Client: A methionine sits on a helix of this sulfurtransferase, with an acidic loop nearby. I want to understand what that site asks of a 72-residue minibinder.

The target sequence: MALEVNGKTIETDDHGNLADPHTWDQDVAMAIAAADDTMGELTQEHFDVLKYLREEFFNNNGNQPMERQINKDMGKIWGKKISSKDLYNLFPGAPSKQGNRIAGLPYVNRKGGY

The starting binder: QQLSPEEQEERLMRQEVRQAKFEIMRVLFNPRSREETQRKLQGFLRNRERLGPRAKRFYIPALRRRIRRAQQ

Predicted structure:
Amino acid sequence: MALEVNGKTIETDDHGNLADPHTWDQDVAMAIAAADDTMGELTQEHFDVLKYLREEFFNNNGNQPMERQINKDMGKIWGKKISSKDLYNLFPGAPSKQGNRIAGLPYVNRKGGY
Amino acid sequence: QQLSPEEQEERLMRQEVRQAKFEIMRVLFNPRSREETQRKLQGFLRNRERLGPRAKRFYIPALRRRIRRAQQ
Repeated sequence: MALEVNGKTIETDDHGNLADPHTWDQDVAMAIAAADDTMGELTQEHFDVLKYLREEFFNNNGNQPMERQINKDMGKIWGKKISSKDLYNLFPGAPSKQGNRIAGLPYVNRKGGY
Repeated sequence: QQLSPEEQEERLMRQEVRQAKFEIMRVLFNPRSREETQRKLQGFLRNRERLGPRAKRFYIPALRRRIRRAQQ
């Protein structure tokens, strides 16, 4: 499967996640979100979460955090306590799964994981 | 290879809606192309005659709402 972004073909896997996370940029993130009927416009708060997810993946041994860890860490990054509802307002299709896909990261095949 | 005329129309409509949504996001986040993006969105609306009544009914209302939001 593939996305067309700025005249380039970007490969995706069977789940809609990028085949190569290095092909990601801001326009790719917007194109993924545009193809998702549950997503609104991406804001700076969205990109803050996407950046965090990408940093965990590239700088922390491929870590792809679960929802509770995302909430905890984004609270630290934003300097305020945030709720699960705050993350679901940004990513209605679940912060971990939808966030990873829009961040251009691999699909997480995890038993019982959120 | 060969989709029905209705299926071909629906596929074309989905592609145009996705493109318009992408361009709206770019205007909101990177204002550098605002006039060009507005011309593309208006062109999409002008070309709606290529879309059958069925595809228009399913997709155009949502797109108009997003365009209105982007123009605020």

Consultant: All structures and binding effects here are computed predictions, so experiments might show something different. Mutated residues always belong to the binder, and the partners they touch belong to the target.

Client: The start has no reliable pose, so its contacts are unknown. What happens to binding with L63F+Q71L, both in helix 4?

Consultant: Predicted binding increases greatly, and this variant becomes the incumbent. Phe63 rests on target Gly40, while Leu71 finds no lasting partner. Glycine leaves its backbone accessible to a flat ring, which may explain the gain, but neither mutation is tried alone.

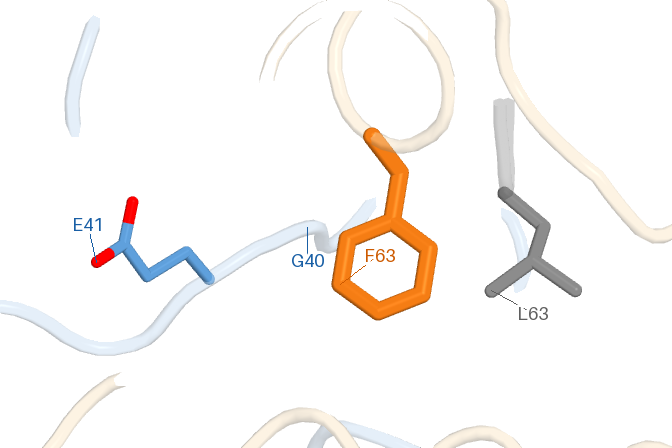
L63F by target Gly40 and Glu41, with the old binder laid onto the new pose, the old side chain gray, the new one orange and target residues blue. In every panel, a dashed line is a polar contact in that particular model; the text goes by what most predictions agree on, which may be fewer bonds.

Client: Ile60, in a binder loop, only grazes the target loop from Asp37 to Gly40. How does I60V rank against the incumbent?

Consultant: They look equivalent in the predictions, so Ile60 stays. Valine brushes the same residues, suggesting that such light contact can spare a carbon.

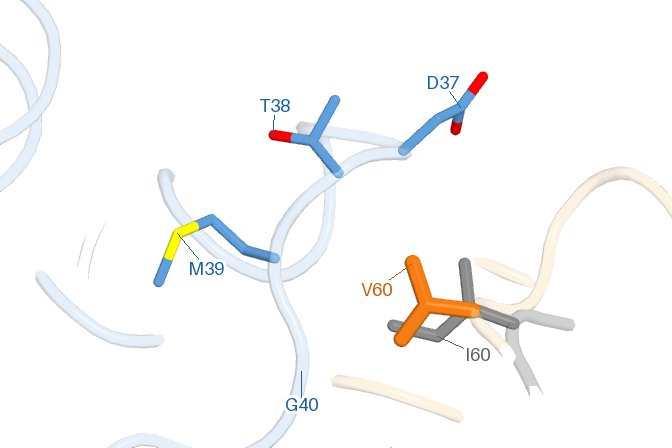
I60V beside target Asp37, Thr38, Met39 and Gly40.

Client: Arg66 in helix 4 forms a salt bridge with target Glu41. Does changing it along with that loop isoleucine, as I60L+R66E, make the binder stick better?

Consultant: No, predicted binding is far worse, with no dependable pose. Glutamate would face another negative charge at Glu41, a plausible cause, though the differently branched Leu60 may contribute.

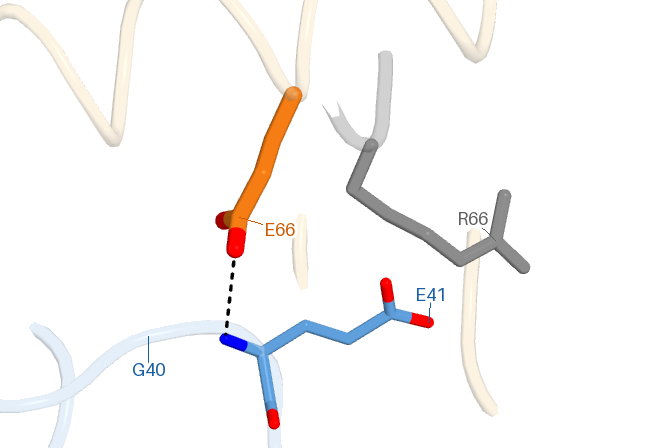
R66E near target Gly40 and Glu41.

Client: Phe29 in helix 1 lies against target Gln26, Met30, Thr43 and Phe47. Is F29W predicted to strengthen or weaken binding?

Consultant: Neither; it stays about the same, and Phe29 is kept. Tryptophan retains those partners, reaches Gln44 and hydrogen-bonds to Gln26, while binder Arg26 gains a hydrogen bond to target Asn6. There seems to be room for a larger ring, but little reward.

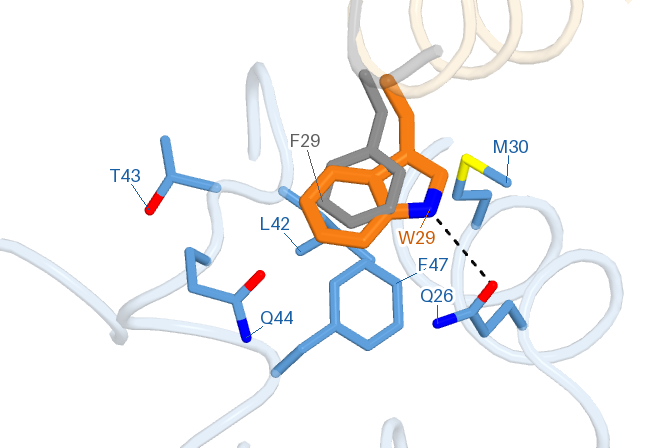
F29W among target Gln26, Met30, Thr43, Gln44 and Phe47.

Client: Met25 in helix 1 nestles against target Met30, Ala33, Ala34 and Leu42, and Ile60 skims the acidic loop. Does M25V+I60Y reduce binding?

Consultant: Yes, predicted binding falls sharply, and no convincing pose remains. Valine lacks methionine's reach and is less suited to a helix, while tyrosine could crowd the loop. Either might be responsible.

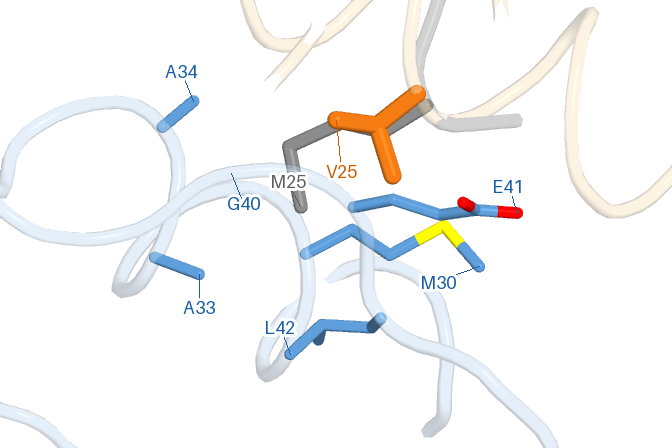
M25V overlaid on the incumbent's pose, near target Met30, Ala33, Ala34 and Leu42.

Client: M25H+F63E changes that same methionine and the ring lying on target Gly40. Is it expected to enhance or reduce affinity?

Consultant: It is expected to reduce it greatly. His25 touches Glu41 in place of methionine's nonpolar partners, and Glu63 still meets Gly40. Binder Lys21 also loses its packing against Ala34 and its hydrogen bonds to the backbone of Ala34 and Asp36. Histidine probably suits the nonpolar patch poorly, and the acidic loop may repel glutamate.

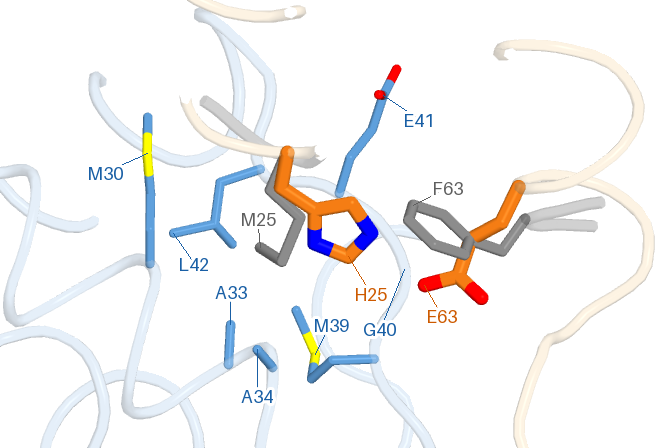
M25H+F63E with target Met30, Ala34, Gly40, Glu41 and Leu42.

Client: Arg26 in helix 1 leans on target Met30 and forms a salt bridge with Asp27, as Arg66 does with Glu41. What happens with R26L+R66N?

Consultant: Modelled binding drops steeply, and the binder cannot be placed reliably. Both replacements are neutral, so the likely cost is lost charge pairing, though the share of each is unknown.

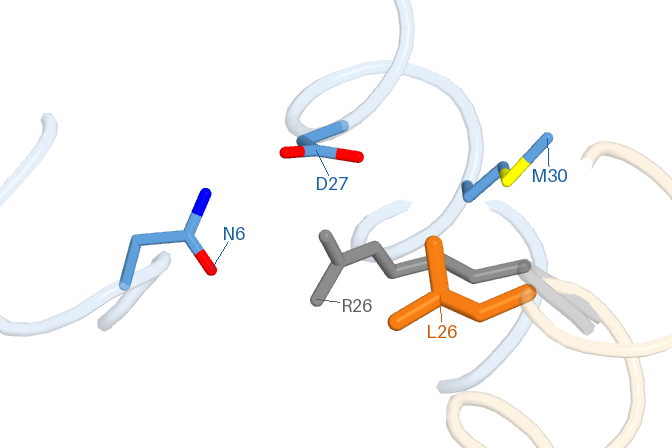
R26L superposed on the incumbent's pose, beside target Asn6, Asp27 and Met30.

Client: Phe22 in helix 1 covers target Asp27, Met30 and Ala31, one turn from binder Arg26 and its salt bridge. Which binds more strongly, F22I+R26H or the incumbent?

Consultant: The incumbent, by a wide predicted margin. The variant has no trustworthy pose. Isoleucine lacks the broad aromatic face, and histidine is short and mostly uncharged, so both could loosen the hold on the target helix.

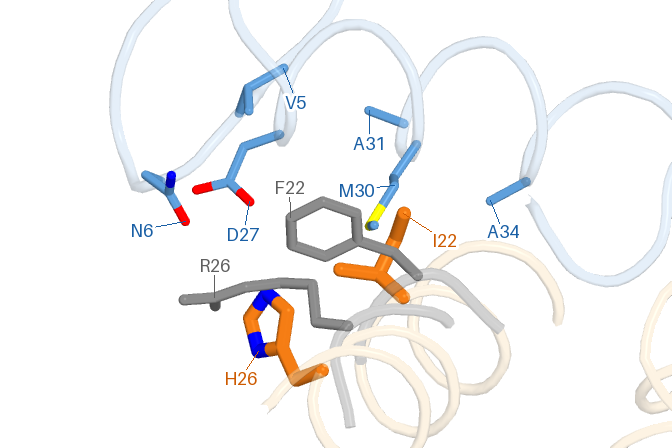
F22I+R26H laid onto the incumbent's pose, near target Asp27, Met30 and Ala31.

Client: Back to Phe63, on target Gly40. Does F63Y improve binding?

Consultant: No, predicted binding gets worse. Tyr63 keeps Gly40 and adds Glu41, which binder Met25 now touches too. The added contacts do not explain the loss; perhaps the hydroxyl gives up water without finding a good partner.

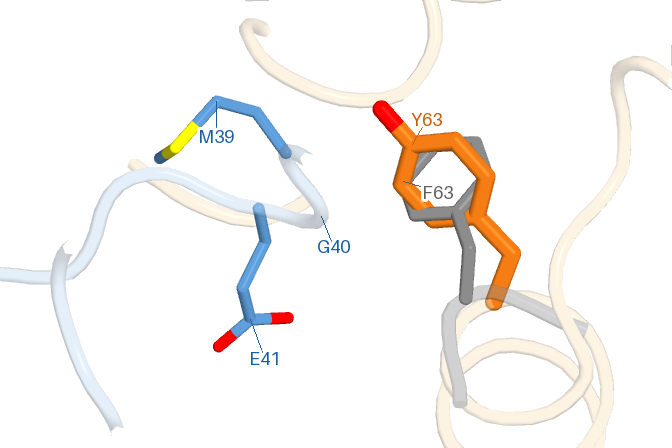
F63Y beside target Met39, Gly40 and Glu41.

Client: Phe22 and Phe29 both press on target Met30 and its surroundings. Is F22Q+F29Q predicted to strengthen or weaken binding?

Consultant: To weaken it severely, leaving no credible pose. Glutamine is comfortable in a helix, but its polar amide probably cannot replace the nonpolar surface these rings put around Met30.

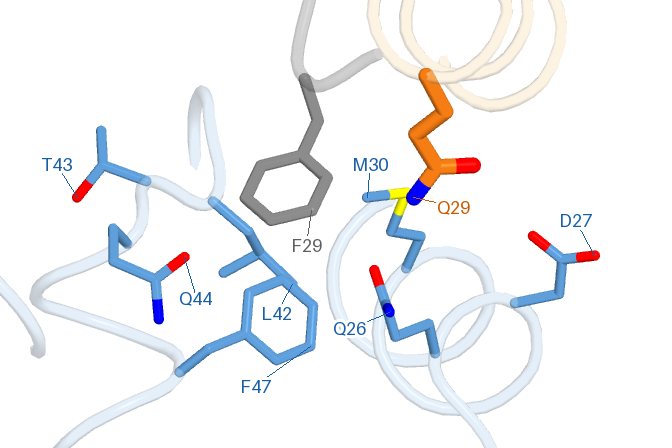
F29Q overlaid on the incumbent's pose, among target Gln26, Met30, Thr43 and Phe47.

Client: Arg64 in helix 4 has no consistent contact with the target. Does R64L reduce binding?

Consultant: No, it greatly increases predicted binding, and this variant becomes the incumbent. Leu64 has no steady partner either, though binder Ile60 now settles against target Asp37. Direct contacts hardly explain so large a gain. Leucine may stabilize helix 4 or help position the preceding loop.

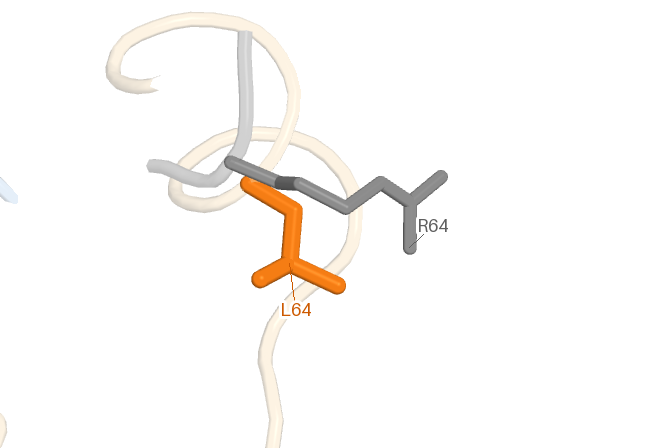
R64L, with no target residue close enough to draw.

Client: In this incumbent, Met25 touches target Met30, Ala34 and Leu42, and Arg26 still meets Asp27 and Met30. Is M25F+R26L expected to enhance or reduce affinity?

Consultant: A large reduction is expected, and the pose becomes uncertain. A rigid ring may not fit where flexible methionine does, and leucine cannot form the salt bridge. The pair does not separate these possibilities.

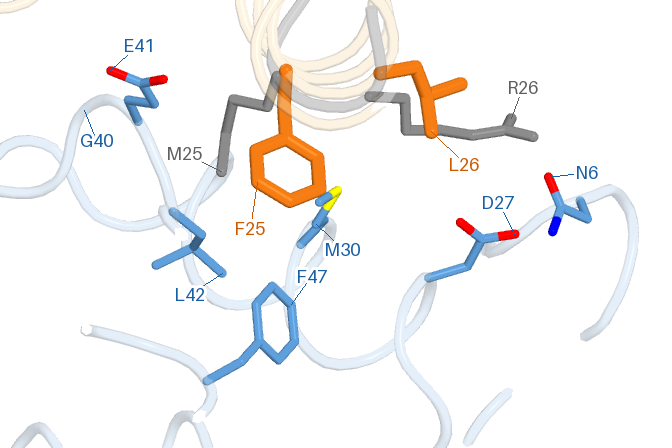
M25F+R26L superposed on the incumbent's pose, near target Asp27, Met30 and Leu42.

Client: Arg18 in helix 1 lies on target Ala34 and Ala35, hydrogen-bonding to the latter's backbone. Tyr59, in a binder loop, has no lasting contact. What does R18F+Y59V do?

Consultant: Predicted binding decreases. Phe18 spreads over Leu3, Ala31, Ala34 and Ala35 but lacks the hydrogen bond. Binder Met25 gains target Ala33 and binder Arg26 bonds to Asn6, while binder Leu28 and Ile60 lose Glu41 and Asp37, respectively. The cost could come from the missing bond or from a binder loop unsettled by Val59.

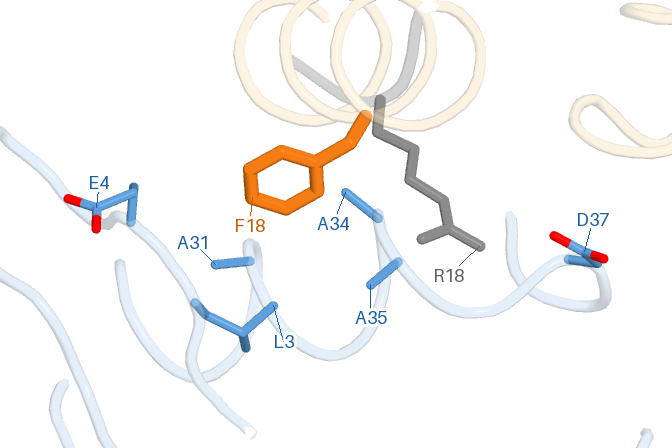
R18F by target Leu3, Ala31, Ala34 and Ala35.

Client: Lys21 in helix 1 touches target Ala34 and hydrogen-bonds to the backbone of Asp36 and Met39. Phe29 still sits by Met30 and Phe47. How does K21N+F29Y rank against the incumbent?

Consultant: The incumbent is predicted to bind far more strongly, and the variant has no clear placement. Asparagine is probably too short for lysine's backbone bonds, and tyrosine may bring a hydroxyl into nonpolar surroundings. Neither can be blamed alone.

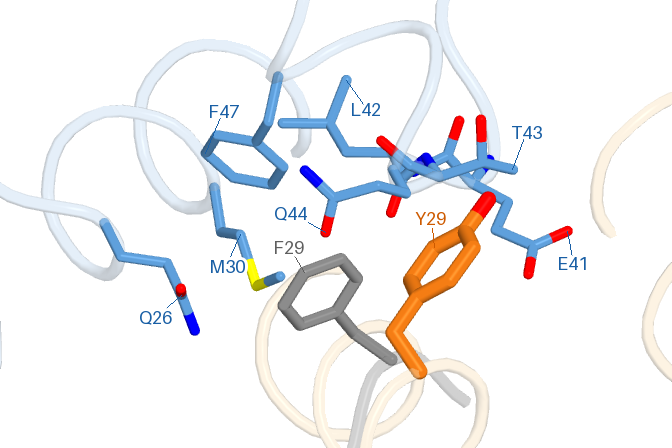
F29Y laid onto the incumbent's pose, among target Gln26, Met30, Thr43 and Phe47.

Client: Does F29S by itself, replacing the ring against target Gln26, Met30, Thr43 and Phe47, help the binder stick?

Consultant: No, computed binding is much worse, with no reliable pose. Since tryptophan is tolerated here and small, polar serine is not, the position appears to need a large nonpolar surface.

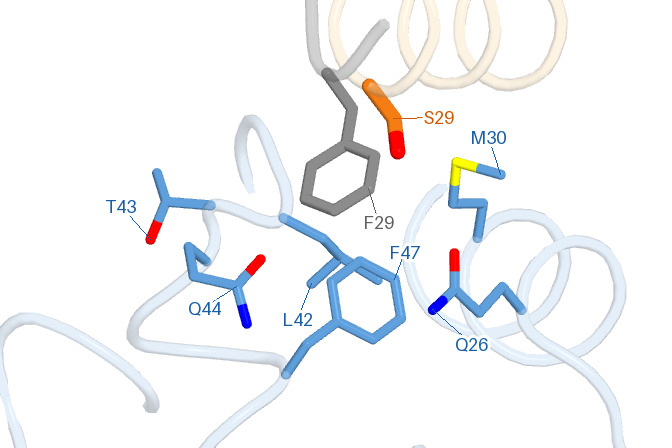
F29S with target Gln26, Met30, Thr43 and Phe47.

Client: R26L+R66Y replaces the arginines paired with target Asp27 and Glu41. Is it predicted to strengthen or weaken binding?

Consultant: To weaken it greatly, and the binder's position is left unresolved. Alongside Leu26, tyrosine fares much as asparagine does at position 66, which fits a need for at least one of these salt bridges.

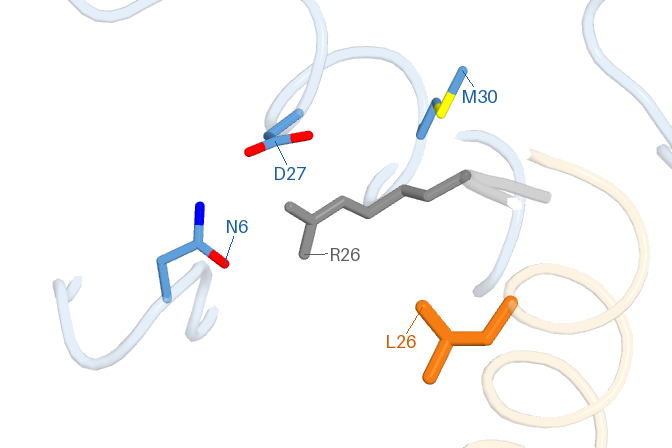
R26L overlaid on the incumbent's pose, by target Asn6, Asp27 and Met30.

Client: Asn47 in helix 2 makes no regular contact with the target. Does N47M reduce binding?

Consultant: No, predicted binding increases, making this the incumbent. Met47 also lacks a steady partner, but the interface shifts. Binder Met25 trades target Leu42 for Ala33, Ile60 trades Asp37 for Gly40, Phe29 gains Gln44, and Phe63 loses a contact with Glu41. These exchanges offer no clear explanation; methionine may simply support the binder's helix better than asparagine.

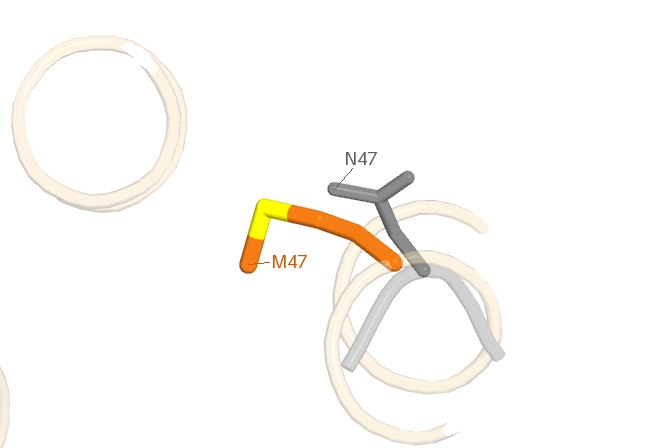
N47M, with no target residue near enough to show.

Client: Arg18 still holds target Ala34 and Ala35, with its backbone hydrogen bond. Is R18Y expected to enhance or reduce affinity?

Consultant: It is expected to do neither, so Arg18 stays. Tyr18 touches Leu3, Ala31, Ala34 and Ala35 and hydrogen-bonds to the backbone of Glu4, while binder Arg26 bonds to target Asn6. The new interactions may roughly repay the lost bond to Ala35.

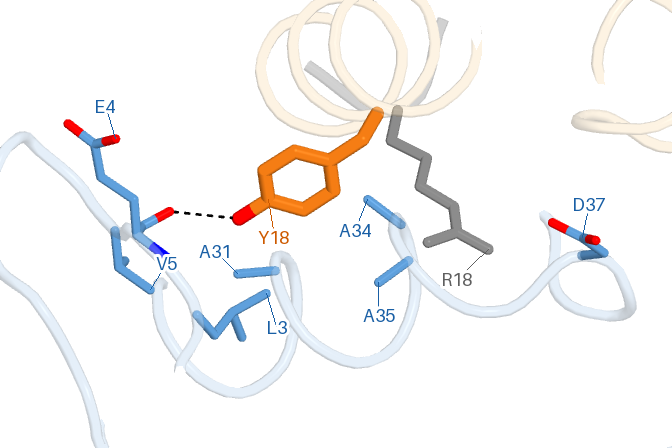
R18Y beside target Leu3, Glu4, Ala31, Ala34 and Ala35.

Client: Which design comes out best overall?

Consultant: The one carrying N47M+L63F+R64L+Q71L. It has a confidently modelled interface and is predicted to bind far better than the start.

Its sequence: QQLSPEEQEERLMRQEVRQAKFEIMRVLFNPRSREETQRKLQGFLRMRERLGPRAKRFYIPAFLRRIRRALQ

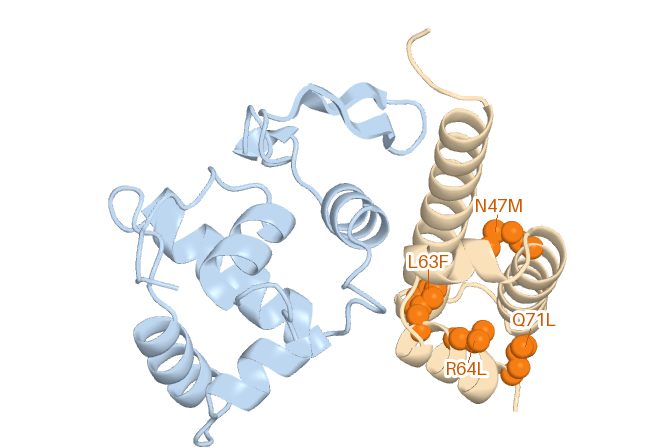
The whole final complex, with the target pale blue, the binder pale orange and side chains that differ from the start as orange spheres.

Client: What does this target want from a binder?

Consultant: The predictions favor a helix that surrounds target Met30 with large nonpolar side chains, here binder Phe22, Met25 and Phe29. The evidence is cleanest at position 29, where phenylalanine or tryptophan serves; support for a ring at 22 and a flexible chain at 25 comes only from paired mutations.

Around that center they favor long, positively charged side chains, again judging from pairs. Binder Arg26 and Arg66 meet target Asp27 and Glu41, and binder Lys21 reaches the target's backbone. Binder Arg18 bonds to backbone too, though tyrosine does about as well there.

Along the target's loop, the favored binder puts Phe63 on Gly40 and Leu28 on Glu41, with isoleucine or valine at 60. Leu64 and Met47 improve predicted binding without steady contact, so positions outside the interface deserve attention.

The predictions argue against small or polar residues around target Met30, acidic residues facing its loop, removing both salt bridges, and tyrosine at binder position 63. Extra contacts alone are a poor guide, since several variants gain them without any rise in predicted binding.